The target was a ketosteroid isomerase-like protein from Actinomycetes. Its site was a mostly helical patch bordered by strands and loops, and the binder was an antibody Fv. All structures and changes in binding described here were computed, not measured.

Target sequence: MSAEVLDLVTRWAAAEQANDAQALDALLADGFVGVGPLGFVLTREQWLVRFDNGLVNNAFVVEEPQVHEHGAAAVVVGVDAQQTTFGGRDNSGRFRLTLSAVRQETAWKIASIHLGPLQQLAG

Starting Fv: VH: QVQLQQWGAGLLKPSETLSLTCAVYGGSFSYSVWSWIRQPPGKGLEWIGEIDYLGLTKYNPSLKSRVTMSVDTSKNQFSLKVSSVTAADTAVYFCARRLIFIPPDLVWGKGTTVTVSS VL: QSVLTQPPSASGTPGQRVSISCSGSSSNIGSNSVWWYQQLPGTAPKLLIFLNNKRPSGVPDRFSGSKSGTSASLAISGLRSEDEADYYCAARDRSSQVVVFGTGTKVTVL

Structure prediction before any mutation:
Amino acid sequence: MSAEVLDLVTRWAAAEQANDAQALDALLADGFVGVGPLGFVLTREQWLVRFDNGLVNNAFVVEEPQVHEHGAAAVVVGVDAQQTTFGGRDNSGRFRLTLSAVRQETAWKIASIHLGPLQQLAG
Amino acid sequence: QVQLQQWGAGLLKPSETLSLTCAVYGGSFSYSVWSWIRQPPGKGLEWIGEIDYLGLTKYNPSLKSRVTMSVDTSKNQFSLKVSSVTAADTAVYFCARRLIFIPPDLVWGKGTTVTVSS
Amino acid sequence: QSVLTQPPSASGTPGQRVSISCSGSSSNIGSNSVWWYQQLPGTAPKLLIFLNNKRPSGVPDRFSGSKSGTSASLAISGLRSEDEADYYCAARDRSSQVVVFGTGTKVTVL
Repeated sequence: MSAEVLDLVTRWAAAEQANDAQALDALLADGFVGVGPLGFVLTREQWLVRFDNGLVNNAFVVEEPQVHEHGAAAVVVGVDAQQTTFGGRDNSGRFRLTLSAVRQETAWKIASIHLGPLQQLAG
Repeated sequence: QVQLQQWGAGLLKPSETLSLTCAVYGGSFSYSVWSWIRQPPGKGLEWIGEIDYLGLTKYNPSLKSRVTMSVDTSKNQFSLKVSSVTAADTAVYFCARRLIFIPPDLVWGKGTTVTVSS
Repeated sequence: QSVLTQPPSASGTPGQRVSISCSGSSSNIGSNSVWWYQQLPGTAPKLLIFLNNKRPSGVPDRFSGSKSGTSASLAISGLRSEDEADYYCAARDRSSQVVVFGTGTKVTVL
């Protein structure tokens, strides 16, 4: 399991919890694509402007991250637990996280994030 | 291409209610946030508030007790009311629109001059 | 309501560099990104800079922005007569979620 990829996920969660678009900008690959829990596909710039548009995270934690390395790429599957408001509406929840990362020269960068419904096959 | 047209009464007496309407053309109306901003003569911009397409509002605290915004999605219009106006409410009033997820580039109306006289 | 503080005026001759400061607080500039608007006489404001230093399509690269701590700056290099306008910074206050505009700076080209 790559310690560097887990470190990237930890830094991502910290940047989201801090509502820090500049810290996020440093973690995202140039072709980044994000999909939020409502299914909207966001470009890199659209992901970064969420806080200026009224998104506020009060808590943001990645639980149970599982890293699957594929050479210079990695896929992380886990749970995103967040306490969030957007424009005053409660957008809190626990979501299935899939995060893709790529190794670029000296650092791993986040290539994509997908947040979806949290389901389990066996109870 | 999104365009905004705005209208309403431009000359009011003290204590009257200011009422302005803004119509949105040439764009998606879902996931929109509509804003009103004013600019008194020779002064800077003041954010009045915003309303989203589901009717959730956020107002400047200094104006909150006198301000009401509404949206009519069937007409693609949103409106501003400011009650109990005084000379301090004399300004150019701009409507503006953004999408929730697009960089915060407001599409601005051309402005409506509102004068409150004695 | 809090405001972001800007100098009331700035001036330069054609070709010079002009900088405009914008001073805020930990709850607005310190927590969120800074936007800059240009307002030509008699017109509505136009977005010039977002995310502290990014230019929308169609904005010349002689406009640049930066942020440090609770302060931001807009720079206009290669000043041109058409740059004579009012310039406003803006940020969303994290705690109240109110949009706060700067006091505005009138740029004069001499």

Binder residues carry H: or L: for the heavy or light chain, while target residues have no prefix. Numbering is sequential along each chain and follows no antibody scheme.

At the start, H:Phe101 in CDR-H3 lay against Phe40, Leu42 and Phe86, and CDR-H2 gathered around Arg89. The light chain covered Glu45, Leu48 and Val49 and hydrogen-bonded to Asp52. Each mutant was built on, and compared with, the best design so far, called the working design.

## Mutant 1

For the variant with L:Asn32Leu and L:Lys54Arg, predicted binding improved. In CDR-L1, the asparagine had only grazed Phe51 and Asp52, whereas leucine settled against Phe51, a natural partner for a nonpolar side chain. In CDR-L2, arginine kept the lysine's salt bridge to Asp25 and added one to Glu45, though it still sat near the positive Arg44. H:Phe101 lost contact with Leu42. Either change could have supplied the gain, and both were kept.

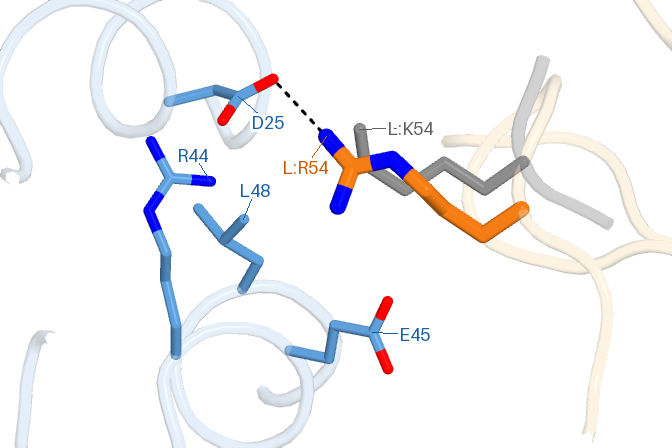
L:Lys54Arg is shown with the old side chain in gray, the new one in orange, and target residues Asp25, Arg44, Glu45 and Leu48 in blue. These views use one predicted model apiece and draw its polar contacts as dashes; the discussion ignores those that don't recur across predictions.

## Mutant 2

In the model, H:Lys58Ser with L:Leu51Asn appeared to leave the Fv far worse at binding. Serine gave up the lysine's contact with Gly87. L:Leu51 had spanned Glu45, Leu48 and Val49, but asparagine reached only Val49. A polar amide probably suited this largely nonpolar helix face poorly, although the two losses could not be separated.

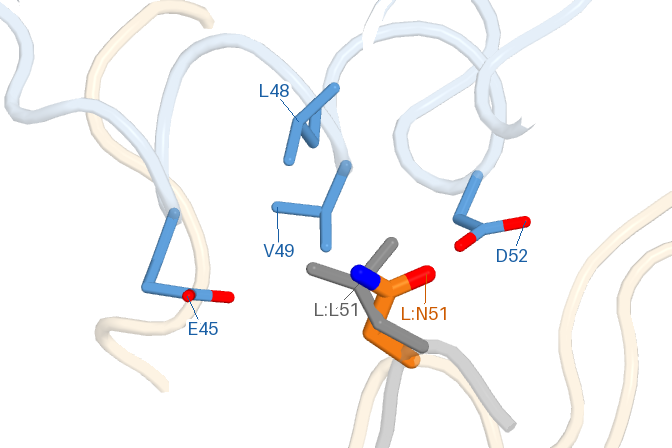
L:Leu51Asn is shown beside Glu45, Leu48, Val49 and Asp52.

## Mutant 3

The computed verdict on L:Ser33Tyr with L:Arg54Asn was much worse binding. The mutant could not be placed reliably on the target, so its contacts were unknown. The serine had hydrogen-bonded to Asp52, where a tyrosine may have been too bulky, and a neutral asparagine could not replace the arginine's salt bridges.

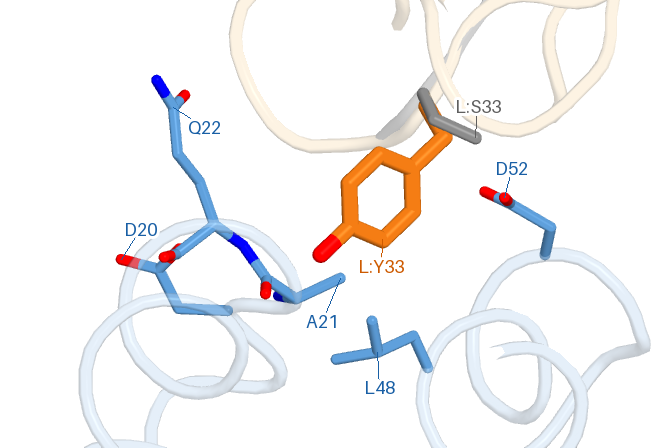
L:Ser33Tyr is laid onto the earlier design's pose, near Ala21, Gln22, Leu48 and Asp52.

## Mutant 4

For H:Asp52Ser, H:Leu56Pro and L:Leu51Asp together, the model returned severely impaired binding. Again no dependable pose emerged. Previously, H:Asp52 had formed a salt bridge with Arg89, and H:Leu56 had rested on Gly88 and Arg89. Disturbing these contacts could have been costly, as could putting a charge against Leu48 and Val49.

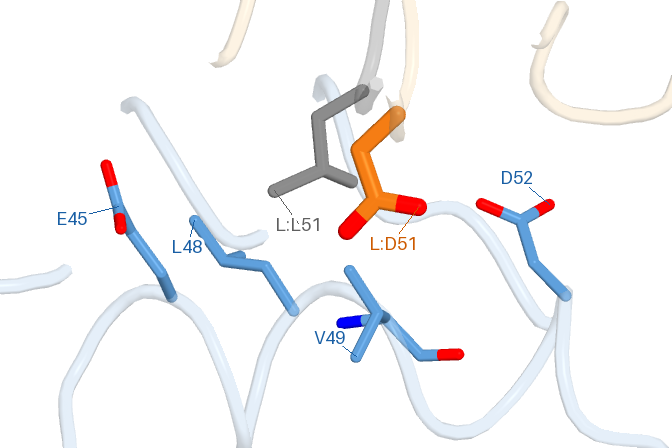
L:Leu51Asp is laid onto the earlier design's pose, with Glu45, Leu48, Val49 and Asp52.

## Mutant 5

With H:Ile100Leu and L:Leu32Lys installed, the Fv was predicted to be an inferior binder. H:Leu100 still touched Phe86, both it and H:Leu99 gained backbone hydrogen bonds to Asn53, and L:Trp35 reached Val49. L:Lys32, however, traded packing against Phe51 for a hydrogen bond to that residue's backbone. The lost nonpolar contact may have outweighed the additions, and mutant 1 remained the working design.

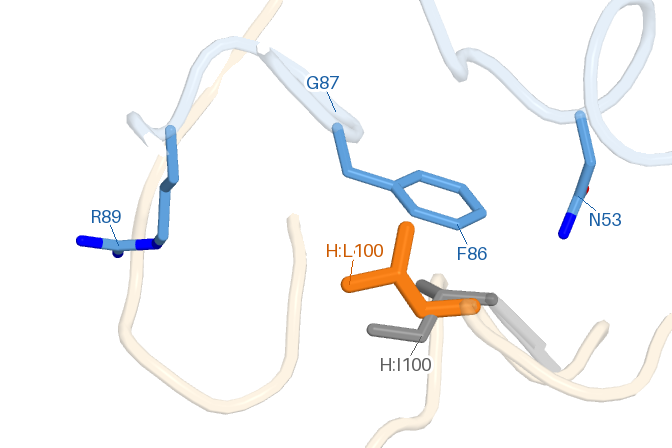
H:Ile100Leu is shown among Asn53, Phe86, Gly87 and Arg89.

## Mutant 6

For the variant carrying H:Leu99Asp and H:Ile102Ser, modelled binding improved. H:Leu99 had hardly reached Asn53, and the aspartate made no lasting contact. H:Ser102 gave up the isoleucine's packing on Gln46 and made a backbone hydrogen bond to Asn53, while H:Phe101 regained Leu42. The starting design had shown both contacts, so CDR-H3 may simply have settled better. Both changes were carried forward.

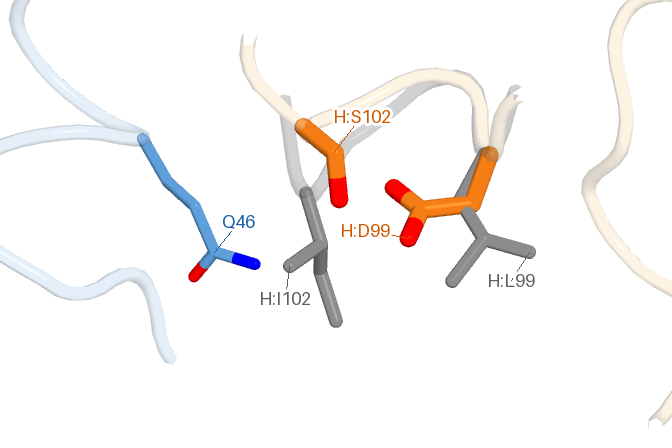
H:Ile102Ser and H:Leu99Asp are shown with Gln46, the old binder laid onto the new pose.

## Mutant 7

H:Tyr31Val, H:Leu54Tyr and L:Leu32Phe appeared, in the model, to leave the Fv worse at binding. Each position kept its partner: Phe40, Arg89 and Phe51, respectively. Elsewhere, contacts formed with Gly88, Asp52 and Gly54, while H:Pro103 came off Val49. These shifts did not clearly explain the decline.

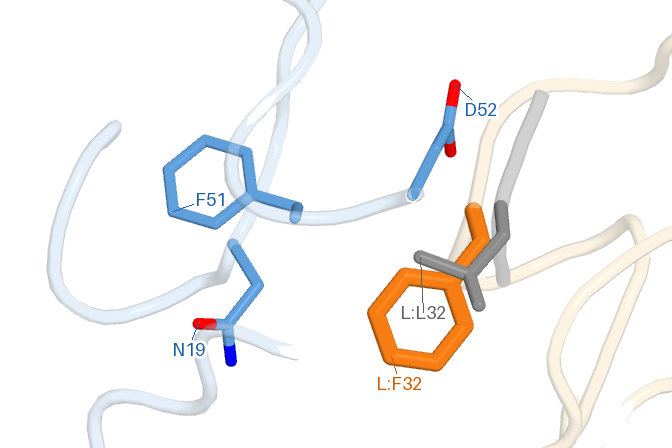
L:Leu32Phe is shown next to Asn19, Phe51 and Asp52.

## Mutant 8

The verdict on H:Lys58Thr with H:Ser102Met was roughly steady predicted binding. The lysine had only brushed Gly87 in this working design, so threonine had little to lose by making no contact. Methionine kept the backbone bond to Asn53 and added packing on Gln46, and L:Trp35 touched Asp52. With no evident net benefit, neither change was kept.

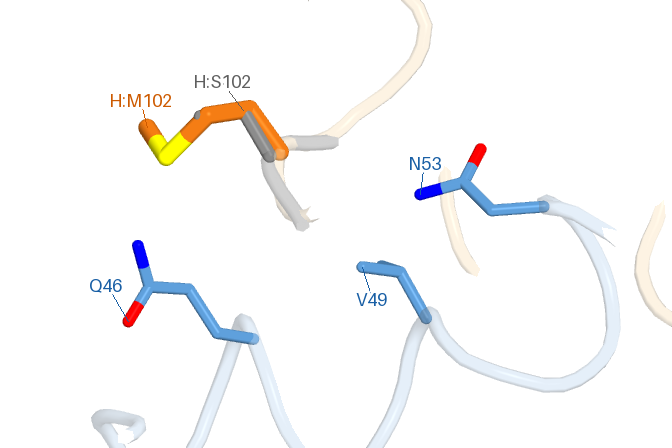
H:Ser102Met is shown with Gln46, Val49 and Asn53.

## Mutant 9

For H:Thr57Ala, H:Leu106Phe and L:Ser33Thr, the model indicated improved binding. Neither heavy-chain position had a steady target contact before or after. L:Thr33 preserved the serine's hydrogen bonds to Asp52 and, with an extra methyl group, also packed against it. L:Trp35 gained a hydrogen bond and packing there too, and H:Pro103 reached Glu45. A snugger fit around Asp52 was a plausible cause, though the heavy-chain changes may have helped indirectly. All three entered the working design.

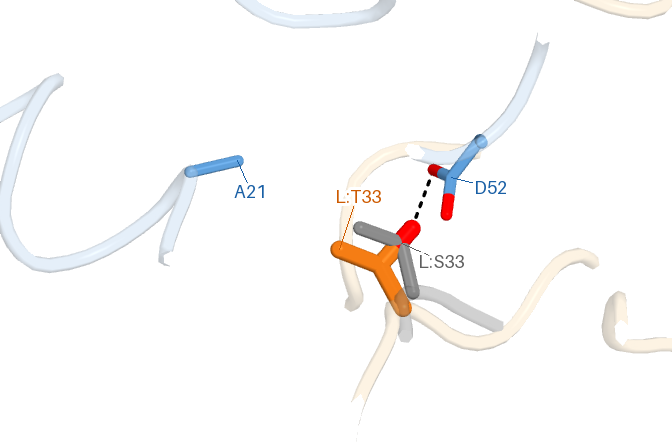
L:Ser33Thr is shown beside Ala21 and Asp52.

## Mutant 10

With H:Tyr31Arg, H:Phe101Val and L:Gln97Glu in place, the Fv was expected to be a poorer binder. H:Arg31 lost the tyrosine's contact with Phe40 and merely skimmed Gln46. H:Val101 touched Leu42 and Gln46 but neither Phe40 nor Phe86. L:Glu97 stayed peripheral, shifting from Gly54 and Val56 toward Gly87 and Gly88. Uncovering the two target rings probably hurt, and the hydrogen bond from L:Trp35 to Asp52 also disappeared.

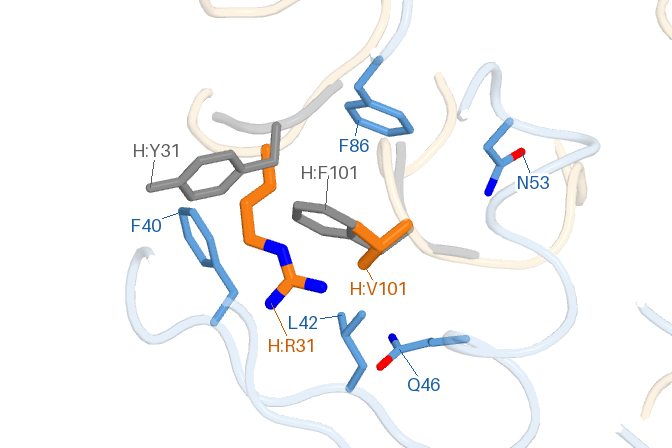
H:Phe101Val and H:Tyr31Arg are shown with Phe40, Leu42, Gln46, Asn53 and Phe86.

## Mutant 11

For the H:Pro103Phe and L:Leu32Ala variant, predicted binding deteriorated sharply. The proline had sat on Glu45 and Val49, whereas phenylalanine lay over Asp52 and Asn53, perhaps explaining why L:Trp35 lost its hydrogen bond. Alanine no longer reached Phe51. Polar contacts gained by L:Arg54 with Glu45 and by L:Arg94 with Asn19 evidently did not compensate.

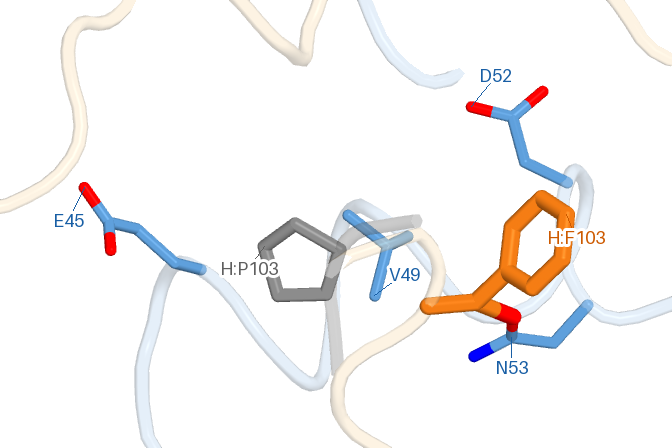
H:Pro103Phe is shown among Glu45, Val49, Asp52 and Asn53.

## Mutant 12

In the model, the reversions H:Phe106Leu and L:Arg54Lys appeared to weaken binding. Neither altered its own contacts: H:Leu106 stayed off the target, and lysine bridged to Asp25, by then the arginine's only salt-bridge partner. H:Phe101 gained Gln46, but H:Pro103 left Glu45 and L:Trp35 lost its hydrogen bond. At least one of the larger residues may therefore have supported the interface indirectly.

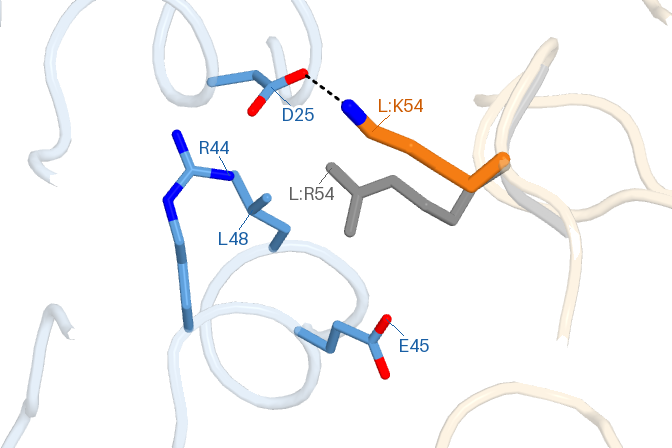
L:Arg54Lys is shown with Asp25, Arg44, Glu45 and Leu48.

## Mutant 13

The computed verdict on H:Ile100Pro with H:Ser102Lys was essentially unchanged binding. Both positions kept their backbone bonds to Asn53, although proline lost the isoleucine's contact with Phe86. Packing elsewhere on Gly87, Val49 and Phe51 was reduced, possibly offset by new CDR-L3 contacts with Asp52, Gly54 and Val56. Mutant 9 remained the working design.

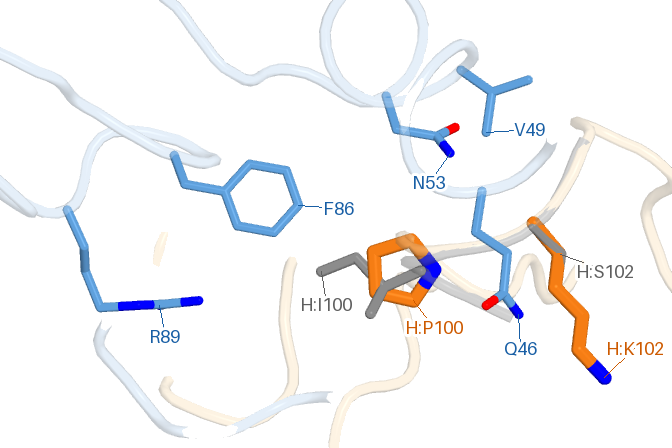
H:Ser102Lys and H:Ile100Pro are shown near Gln46, Val49, Asn53, Phe86 and Arg89.

## Mutant 14

For H:Ser102Leu, L:Leu32Val and L:Phe50Met, the model gave greatly impaired binding. H:Leu102 touched Gln46 and bonded to Asn53 just as the tolerated methionine had, which cast suspicion on the light chain. There, valine lost Phe51, and the framework residue L:Met50 kept Glu45 but lost Val49. L:Thr33 also gave up its packing and backbone bond with Asp52.

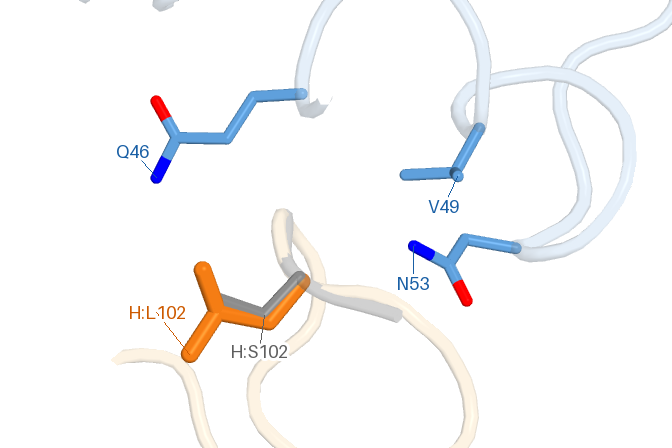
H:Ser102Leu is shown beside Gln46, Val49 and Asn53.

## Mutant 15

With H:Leu54Lys and H:Phe101Ile installed, the Fv was predicted to be a weaker binder. Lysine still lay against Arg89 but brought a like charge. Isoleucine held Phe40 and Leu42 and exchanged Phe86 for Gln46, suggesting that, like valine, it could not span the patch as the ring had. H:Ile100 gained Phe40, while H:Pro103 left Glu45 and L:Trp35 lost its hydrogen bond. Neither change was kept.

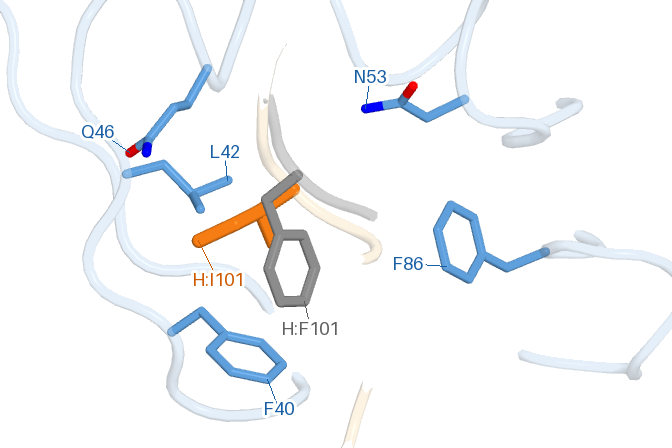
H:Phe101Ile is shown with Phe40, Leu42, Gln46, Asn53 and Phe86.

## What the target wanted

Mutant 9 was the best design overall, with a confidently modelled interface and far better predicted binding than the start. It carried H:Thr57Ala, H:Leu99Asp, H:Ile102Ser, H:Leu106Phe, L:Asn32Leu, L:Ser33Thr and L:Lys54Arg.

Final Fv: VH: QVQLQQWGAGLLKPSETLSLTCAVYGGSFSYSVWSWIRQPPGKGLEWIGEIDYLGLAKYNPSLKSRVTMSVDTSKNQFSLKVSSVTAADTAVYFCARRDIFSPPDFVWGKGTTVTVSS VL: QSVLTQPPSASGTPGQRVSISCSGSSSNIGSLTVWWYQQLPGTAPKLLIFLNNRRPSGVPDRFSGSKSGTSASLAISGLRSEDEADYYCAARDRSSQVVVFGTGTKVTVL

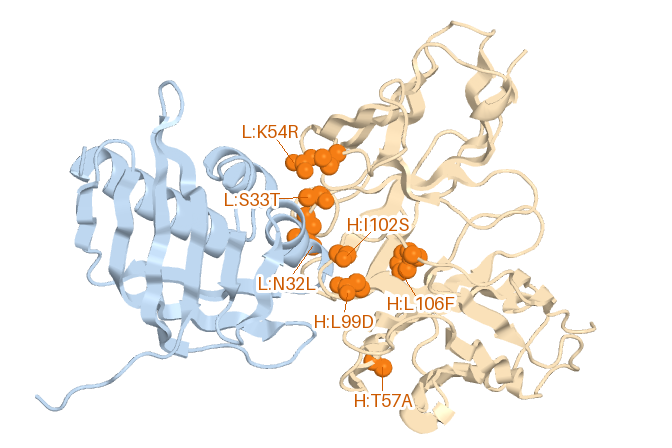
The whole final complex is shown with the target in pale blue, the binder in pale orange, and side chains that differ from the start as orange spheres.

Because no change was tested alone, the preferences at each position remained inferences. The predictions favored nonpolar cover on two surfaces. The aromatic H:Phe101 spanned Phe40, Leu42 and Phe86, with H:Tyr31 also on Phe40. Along the helical face, H:Pro103, L:Phe50 and L:Leu51 gathered around Val49, and a leucine at L:32 met Phe51.

They also favored specific polar partners: the small hydroxyl-bearing L:Thr33 and the indole of L:Trp35 for Asp52, H:Arg98 and the CDR-H3 backbone for Asn53, L:Arg54 for Asp25, and the acidic H:Asp52 for Arg89. Position H:102, which bonded through its backbone, accepted varied side chains.

The predictions argued against polar or charged residues at L:51, bulky rings at L:33 or H:103, smaller aliphatic residues at H:101, and shortening, enlarging or charging L:Leu32.